The target is a phage protein from Pseudomonadota, with the sequence: MAKVDFKKAKNITKAGAPVERDVKWSVEVTSENLEQLKSVTDNSNLSVGDQVELEGQVFVKRMSFKASRDASKAFEWDIDYEDVEKSKLKSVDSDQLQATQLLGTICEDAQGTPFFSSAQDVYDSDPSFIAALYQLADDVNNFMGKLVKKNSNETNSSVNSSSTESVAAPLKKQSKK

The starting design is a 63-residue minibinder: MSDDKPLAEYTDAEWQAKIDRALASDGEMFPRVFLKAAQERGFGLMLYRIVYLQALDHLEARQ

Backbone model:
């Protein structure tokens, strides 16, 4: 029988220490970011329209109870107090939910200093970077269920789990906003 | 599973068990409606917890 060190066990059962993760993402070179990207990549031959792969390091932690309550504000319910079975989840503001999840989980250091200062910082960030960060946060926090069928060879799984090609419309909307 | 323990002290395993019981055809109709909506959207355990707590908040507001 293994003896449990309650100090170590308490740390395991509470919000854990942030864990280091590598994040990789791709950005398109634009006239606005060209000079910065040349400097960051040490590549003077970059041209507008090129794709550049970037890599960095972040820390990821389990969401606290308080952060979970902040994220819950993205949910809008239509409640029928007279006939509860008619109640339904009316909508989820997916941008707000994603931003609050990242605010509560992505850290710049092992001490848990938040990487983002506000939801607006998330909204203003590169979409590829945000998507990569969200995957890391989800791996640690289990925000989305694992609705994977065994040996499914579909390029399109269920609506809930993938369809990155089918989100081209949201990408087009985001690029206009 | 005892109702005396505060929900904030539940482990992931205890939360999973509570959610599974609430989704079964037991008599907890109000939380089950909320959890079914989360199930339909493919939420994982962290979001099921949030949805369950919202159901309890709404139940309290009803009174």
């Amino acid at each position: 029988m293994a003896k449990v060190d309650f100090k170590k066990a308490k740390n395991i059962t509470k919000a854990g220490a942030p864990v280091e993760r590598d994040v990789k993402w791709s950005v398109e070179v634009t006239s606005e970011n060209l000079e910065q990207l040349k400097s960051v990549t040490d590549n003077s031959n970059l041209s507008v329209g090129d794709q550049v792969e970037l890599e960095g390091q972040v820390f990821v932690k389990r969401m606290s109870f308080k952060a979970s309550r902040d994220a819950s504000k993205a949910f809008e319910w239509d409640i029928d107090y007279e006939d509860v079975e008619k109640s339904k989840l009316k909508s989820v503001d997916s941008d707000q939910l994603q931003a609050t999840q990242l605010l509560g989980t992505i850290c710049e250091d092992a001490q848990g200093t938040p990487f983002f200062s506000s939801a607006q910082d998330v909204y203003d960030s590169d979409p590829s970077f945000i998507a990569a960060l969200y995957q890391l946060a989800d791996d640690v926090n289990n925000f989305m269920g694992k609705l994977v069928k065994k040996n499914s060879n579909e390029t399109n799984s269920s609506v809930n789990s993938s369809s990155t090609e089918s989100v081209a419309a949201p990408l087009k909307k985001q690029s206009k906003k | 599973m005892s109702d005396d323990k505060p929900l904030a002290e539940y482990t992931d395993a205890e939360w999973q068990a509570k959610i599974d019981r609430a989704l079964a055809s037991d008599g907890e109709m109000f939380p089950r409606v909320f959890l079914k909506a989360a199930q339909e959207r493919g939420f994982g355990l962290m979001l099921y917890r949030i949805v369950y707590l919202q159901a309890l908040d709404h139940l309290e507001a009803r009174q």

The site offers a hydrophobic stretch around target Phe75, Trp77 and Ile79, a more polar region where Phe65 lies near Arg62, Ser68 and Arg69, and a loop spanning Asn142 to Gly145. The binder meets it with three helices and a connecting loop. Each variant is compared with the baseline, the best design up to that point. All structures and effects on binding are computed, and none has been tested by experiment.

## Gly42 to Ile

Binder Gly42, in the loop after helix 2, forms a backbone hydrogen bond with target Gly145. There is reason to expect that changing it to Ile makes binding much weaker. No reliable bound arrangement emerges, perhaps because the loop needs a conformation that glycine adopts easily and a branched residue resists.

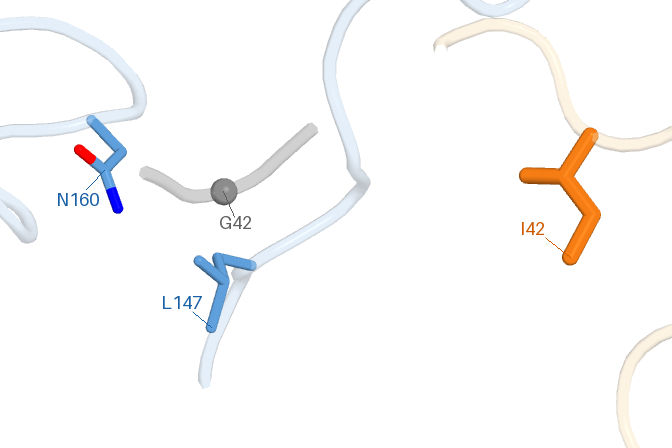
Gly42 to Ile is overlaid on the earlier pose near target Leu147 and Asn160, with the old residue gray, the new orange and the target's blue. Dashes in these pictures mark polar contacts in a single prediction; the text follows the consensus of the predictions, so the two can differ.

## His58 to Phe

In helix 3, binder His58 rests against target Ile79. Its change to Phe is worth a look, because it is predicted to improve binding. Phe58 reaches target Trp77 as well as Ile79, and the pose shifts, bringing binder Phe34 and Arg62 against target Val84 in place of binder Phe30. A nonpolar ring probably suits this patch better than a polar imidazole. This variant becomes the baseline.

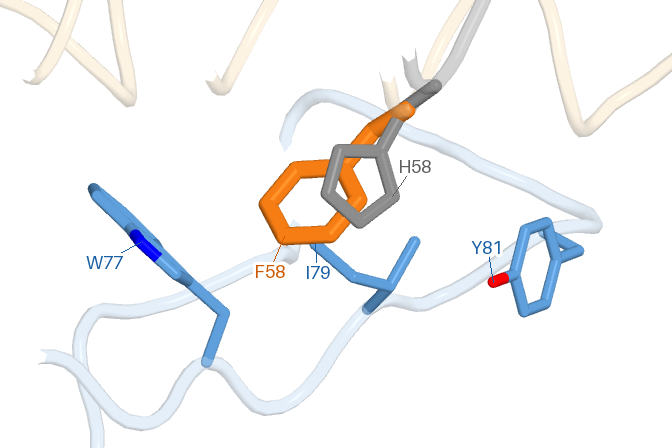
His58 to Phe is shown with target Trp77, Ile79 and Tyr81.

## Ile50 to Arg

Binder Ile50, in helix 3, lies against target Ser68, Ser72 and Phe75. When Arg is modeled here, the complex is severely destabilized. The binder has no dependable placement, plausibly because a long, charged side chain is hard to bury in this space.

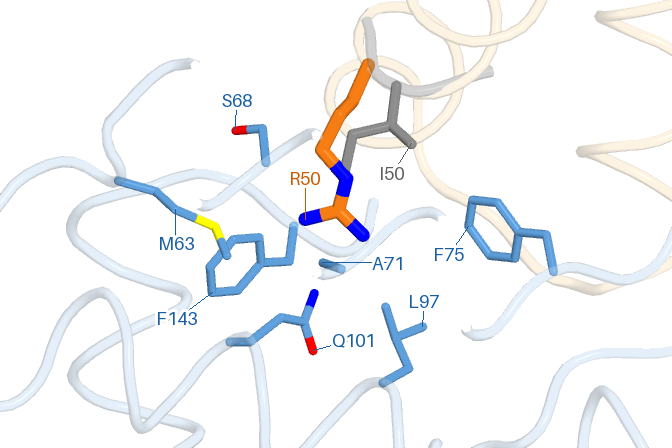
Ile50 to Arg is overlaid on the earlier pose among target Met63, Ser68, Phe75 and Phe143.

## Phe34 to His

Binder Phe34, in helix 2, touches target Trp77, Ile79 and Val84. With a change to His, the predicted hold on the target is looser. His34 keeps only Trp77, while binder Phe30 takes up target Val84 in a shifted pose. The smaller, polar ring seems to cover this surface less well.

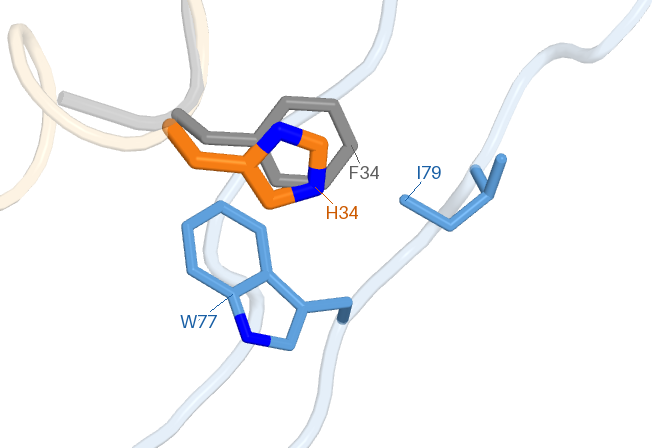
Phe34 to His appears beside target Trp77 and Ile79, with the old binder overlaid on the new pose.

## Arg49 to Tyr

The binder is changed by placing Tyr at Arg49, a helix 3 residue close to the like charge of target Arg62. What follows is a large predicted impairment, with no well-defined complex. Removing a repulsion would ordinarily help, so this contact does not explain the result.

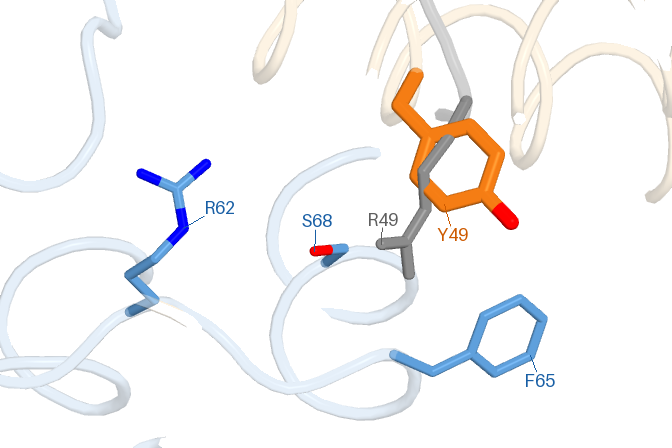
Arg49 to Tyr is shown with target Arg62, Phe65 and Ser68.

## Asp12 to Trp

Binder Asp12, in helix 1, forms a salt bridge with target Arg62. There is reason to expect that Trp here makes binding far weaker. The binder's position becomes uncertain, and both the lost charge pairing and the bulky indole may contribute.

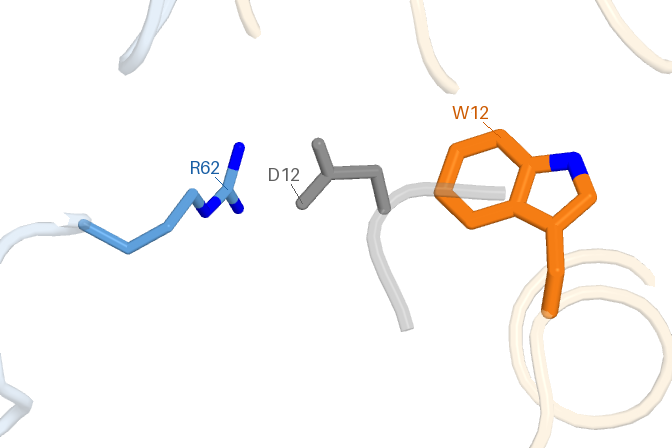
Asp12 to Trp is overlaid on the earlier pose beside target Arg62.

## Ala8 to Leu

Binder Ala8, in the loop before helix 1, touches target Phe65. Its change to Leu is of interest because predicted binding hardly moves. Leu8 meets the same ring, while the pose shifts and binder Gln54 loses its hydrogen bond to the backbone of target Ser72. That loss may offset any added packing, and the baseline keeps Ala8.

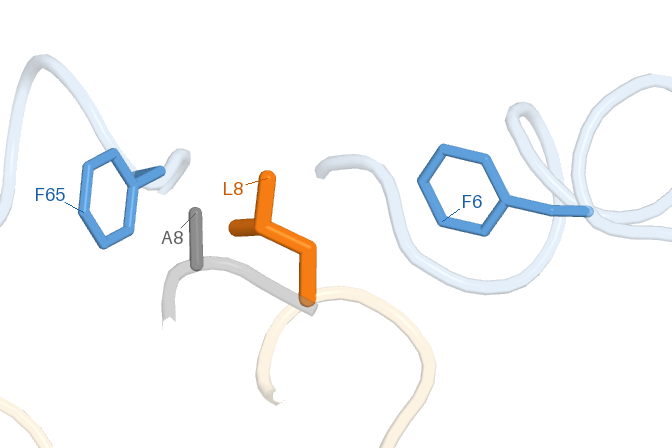
Ala8 to Leu is shown with target Phe6 and Phe65.

## Asp12 to Gln

Binder Asp12, the salt-bridge partner of target Arg62, now becomes Gln. When this change is modeled, the complex is destabilized. Gln12 still touches that arginine in a shifted pose but cannot pair with its charge. Together with the Trp variant, this suggests that the negative charge itself matters.

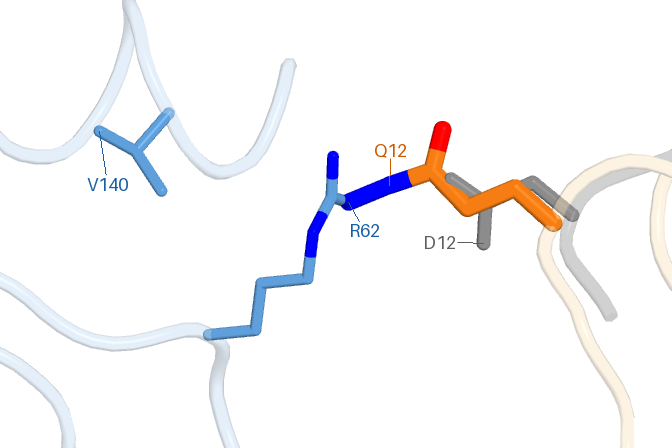
Asp12 to Gln is shown with target Arg62 and Val140.

## Gly44 to Val

Binder Gly44, in the loop before helix 3, shares a backbone hydrogen bond with target Phe143. With a change to Val, the computed hold is far looser, and no convincing pose remains. Such close backbone pairing probably leaves little room for a branched side chain.

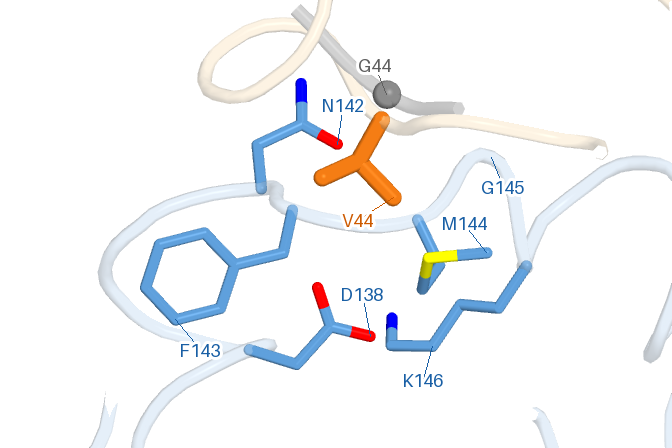
Gly44 to Val is overlaid on the earlier pose near target Asn142, Phe143, Met144 and Gly145.

## Phe43 to Tyr

The binder is changed by placing Tyr at Phe43, a loop residue lying against target Phe75 and Met144. What follows is a predicted enhancement of binding. Tyr43 keeps both partners, while the pose shifts and binder Ile50 leaves target Phe75. The hydroxyl makes no evident new bond, so the gain is unexplained. Tyr43 joins Phe58 in the baseline.

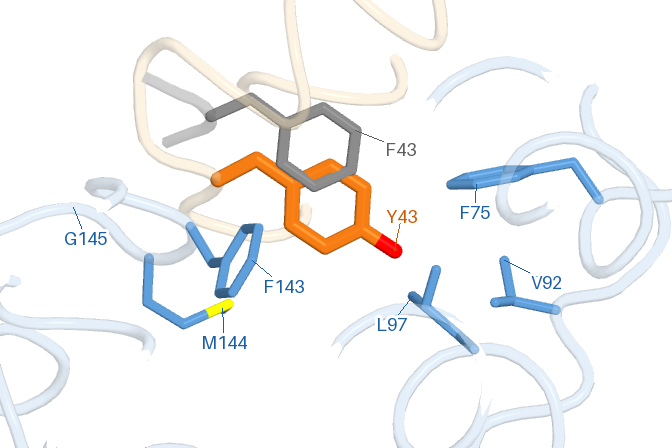
Phe43 to Tyr is shown with target Phe75, Val92, Leu97 and Met144.

## Ala24 to Ser

Binder Ala24, in helix 1, has no consistent contact with the target. There is reason to expect that changing it to Ser makes binding weaker. Ser24 also lacks a partner, although binder Ile50 regains target Phe75. The cause may lie within the binder, since serine favors helices less than alanine does.

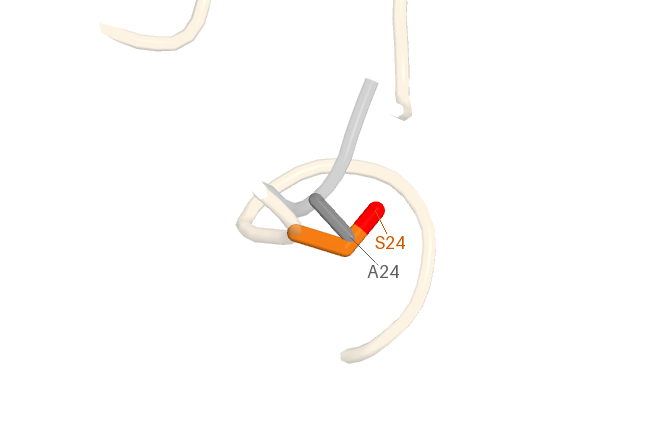
Ala24 to Ser is shown with no target residue near enough to draw.

## Arg41 to Ile

Binder Arg41, at the end of helix 2, leans on target Leu89 and Val92. Its change to Ile deserves attention because it is predicted to impair binding severely. No trustworthy pose is found. Although these partners are hydrophobic, a short, branched side chain may lack the reach of arginine's flexible stem.

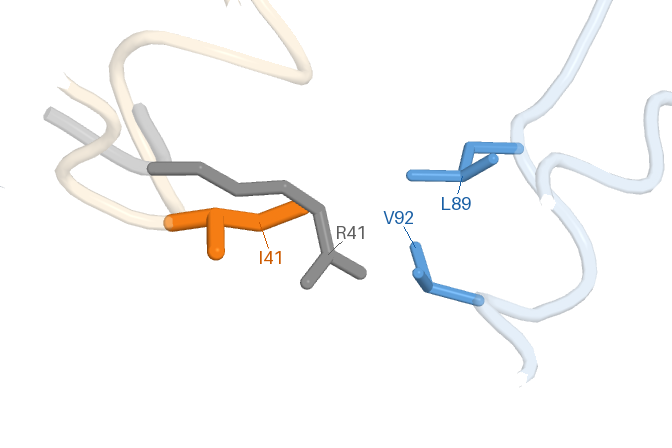
Arg41 to Ile is shown with target Leu89 and Val92.

## Gln16 to Tyr

Binder Gln16, in helix 1, has no lasting target partner. When Tyr is modeled here, the stability of the complex is essentially unaffected. Tyr16 meets target Leu147, Val148 and Lys149, binder Tyr48 also reaches Leu147, and binder Arg49 bonds to the backbone of target Met63. The segment around Leu147 may be too mobile to reward contact. The change is not carried forward.

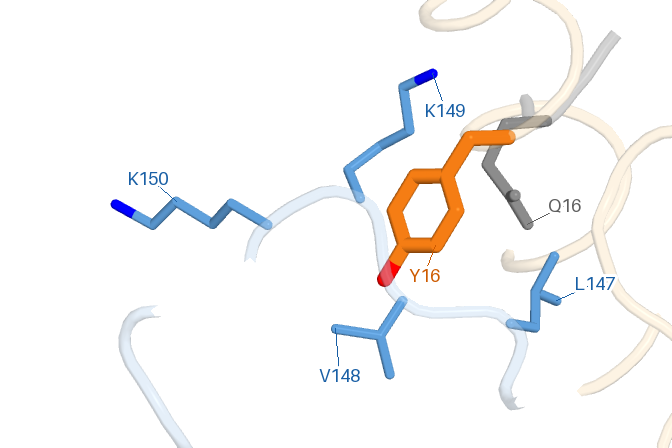
Gln16 to Tyr is shown with target Leu147, Val148, Lys149 and Lys150.

## Leu53 to Arg

Binder Leu53, in helix 3, sits against target Phe65. With a change to Arg, the expected hold is much looser. The binder cannot be placed with confidence, probably because a charged group replaces compact, nonpolar cover for the ring.

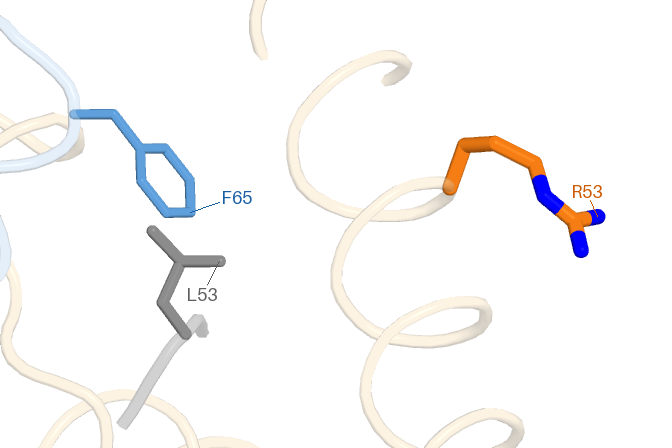
Leu53 to Arg is overlaid on the earlier pose beside target Phe65.

## Arg41 to Ala

The binder is changed by trimming Arg41, which contacts target Leu89 and Val92, to Ala. What follows is a predicted impairment. Ala41 loses both partners and only grazes target Met144, while binder Gln54 gains contact with target Trp77. Reach again seems to matter, and Ala may cost less than Ile because it fits a helix more readily.

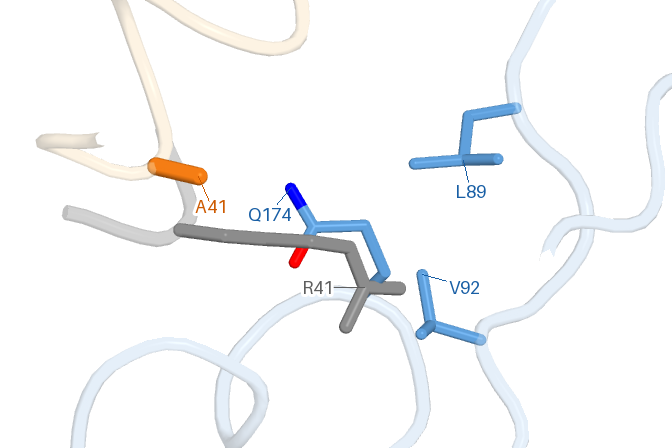
Arg41 to Ala is shown with target Leu89, Val92 and Gln174.

## Phe34 to Ala

Binder Phe34 spans target Trp77, Ile79 and Val84. There is reason to expect that reducing it to Ala makes binding weaker. Ala34 scarcely reaches Trp77, and binder residues 31 to 33 lose contacts with target Val84 and Glu85. New contacts from helix 1 to target Leu147 and Val148 do not compensate. As with His, the likely deficit is a large nonpolar surface.

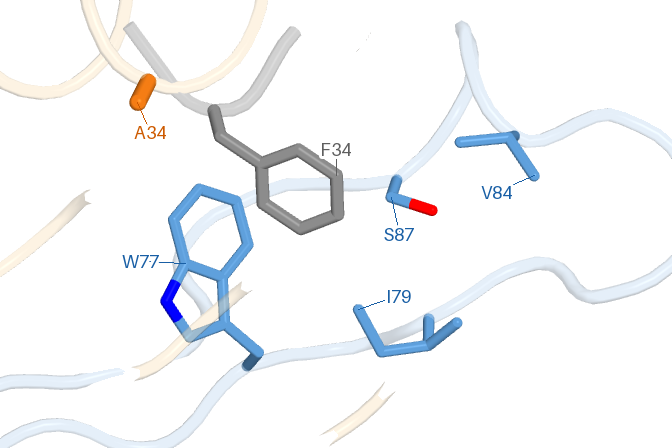
Phe34 to Ala is shown with target Trp77, Ile79, Val84 and Ser87.

## Met46 to Arg

Binder Met46, early in helix 3, nestles against target Asn141 and Phe143 and shares a backbone hydrogen bond with Asn142. Its change to Arg is instructive because it greatly impairs predicted binding. Arg46 keeps these contacts and adds a hydrogen bond to Asn141, but brings its charge near target Arg62. Binder Arg49 moves away from that arginine, and binder Arg62 leaves target Val84. Repulsion and charge burial probably outweigh the new bond.

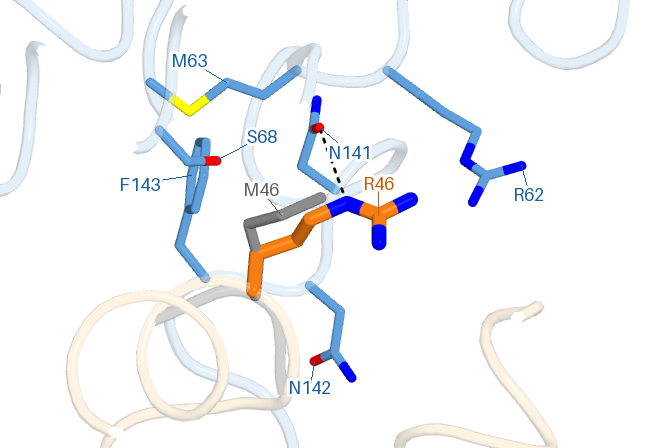
Met46 to Arg is shown with target Arg62, Met63, Asn141 and Phe143.

## Val51 to Leu

Binder Val51, in helix 3, touches target Phe75 and Trp77. When Leu is modeled here, the complex is stabilized. Leu51 contacts only Phe75, but binder Leu7 and Trp15 now meet target Phe65. Binder Phe30 reaches target Val84, as binder residues 31 to 33 release Val84 and Glu85. Leucine's shape and helix preference may seat the whole binder better. This variant becomes the baseline.

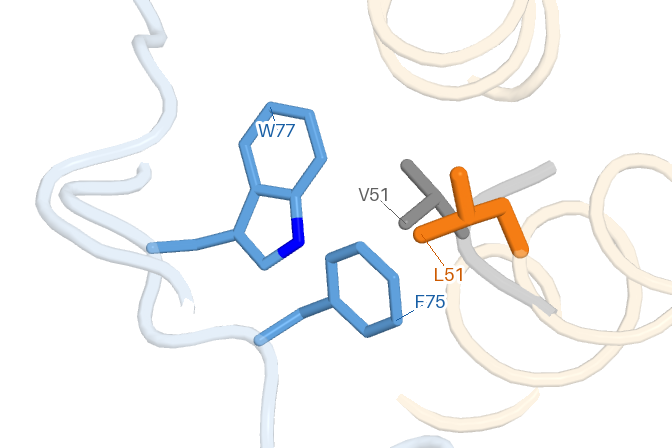
Val51 to Leu is shown with target Phe75 and Trp77.

## Arg49 to Tyr, revisited

Binder Arg49 still lies near target Arg62, but in this baseline it also touches target Phe65 and hydrogen-bonds to Ser68 and the Met63 backbone. With a change to Tyr, the predicted hold is again far looser, with no credible pose. Arginine's reach and hydrogen bonding may outweigh the repulsion, although those bonds were not evident in the earlier comparison; a rigid ring may simply fit poorly in both.

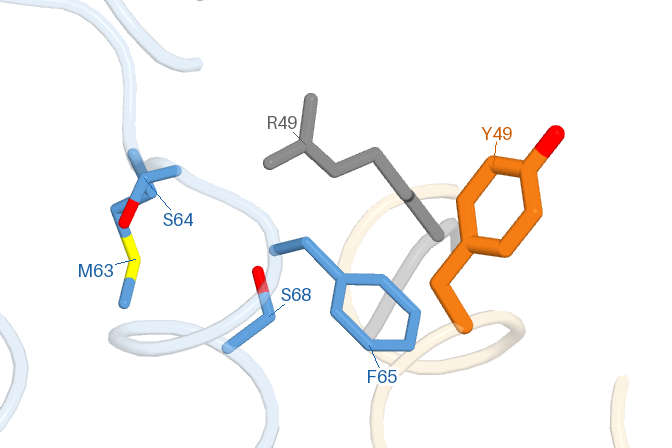
Arg49 to Tyr is shown with target Met63, Ser64, Phe65 and Ser68.

## What the target favors

The best design combines His58 to Phe, Phe43 to Tyr and Val51 to Leu, and is predicted to bind far better than the start: MSDDKPLAEYTDAEWQAKIDRALASDGEMFPRVFLKAAQERGYGLMLYRILYLQALDFLEARQ

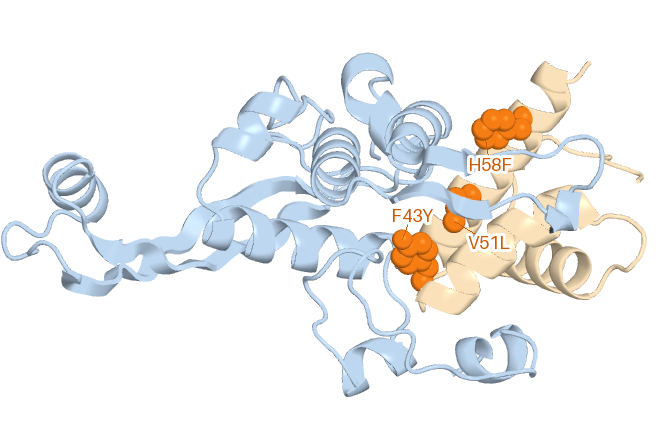
The final complex shows the target in pale blue and the binder in pale orange, with side chains that differ from the start as orange spheres.

The predictions favor generous hydrophobic cover over target Phe75, Trp77 and Ile79, supplied by binder Phe34, Tyr43, Leu51 and Phe58. They also favor nonpolar side chains at binder Met46, Ile50 and Leu53, where Arg is very costly. Binder Gly42 and Gly44 pair with the backbone of the target loop and are best kept free of branched side chains.

Charged residues are favored at particular binder positions: Asp12 opposite target Arg62, Arg49 rather than Tyr, and the long Arg41 rather than Ile or Ala, although Arg41 shows no steady contact in the final complex. Extra bulk at binder positions 8 and 16 brings no predicted gain, and Ser is disfavored at position 24. Overall, the predictions favor modest refinement of side chains already on the aromatic patch, while avoiding buried charge, a smaller or more polar residue at binder position 34, and crowding of the glycine loop.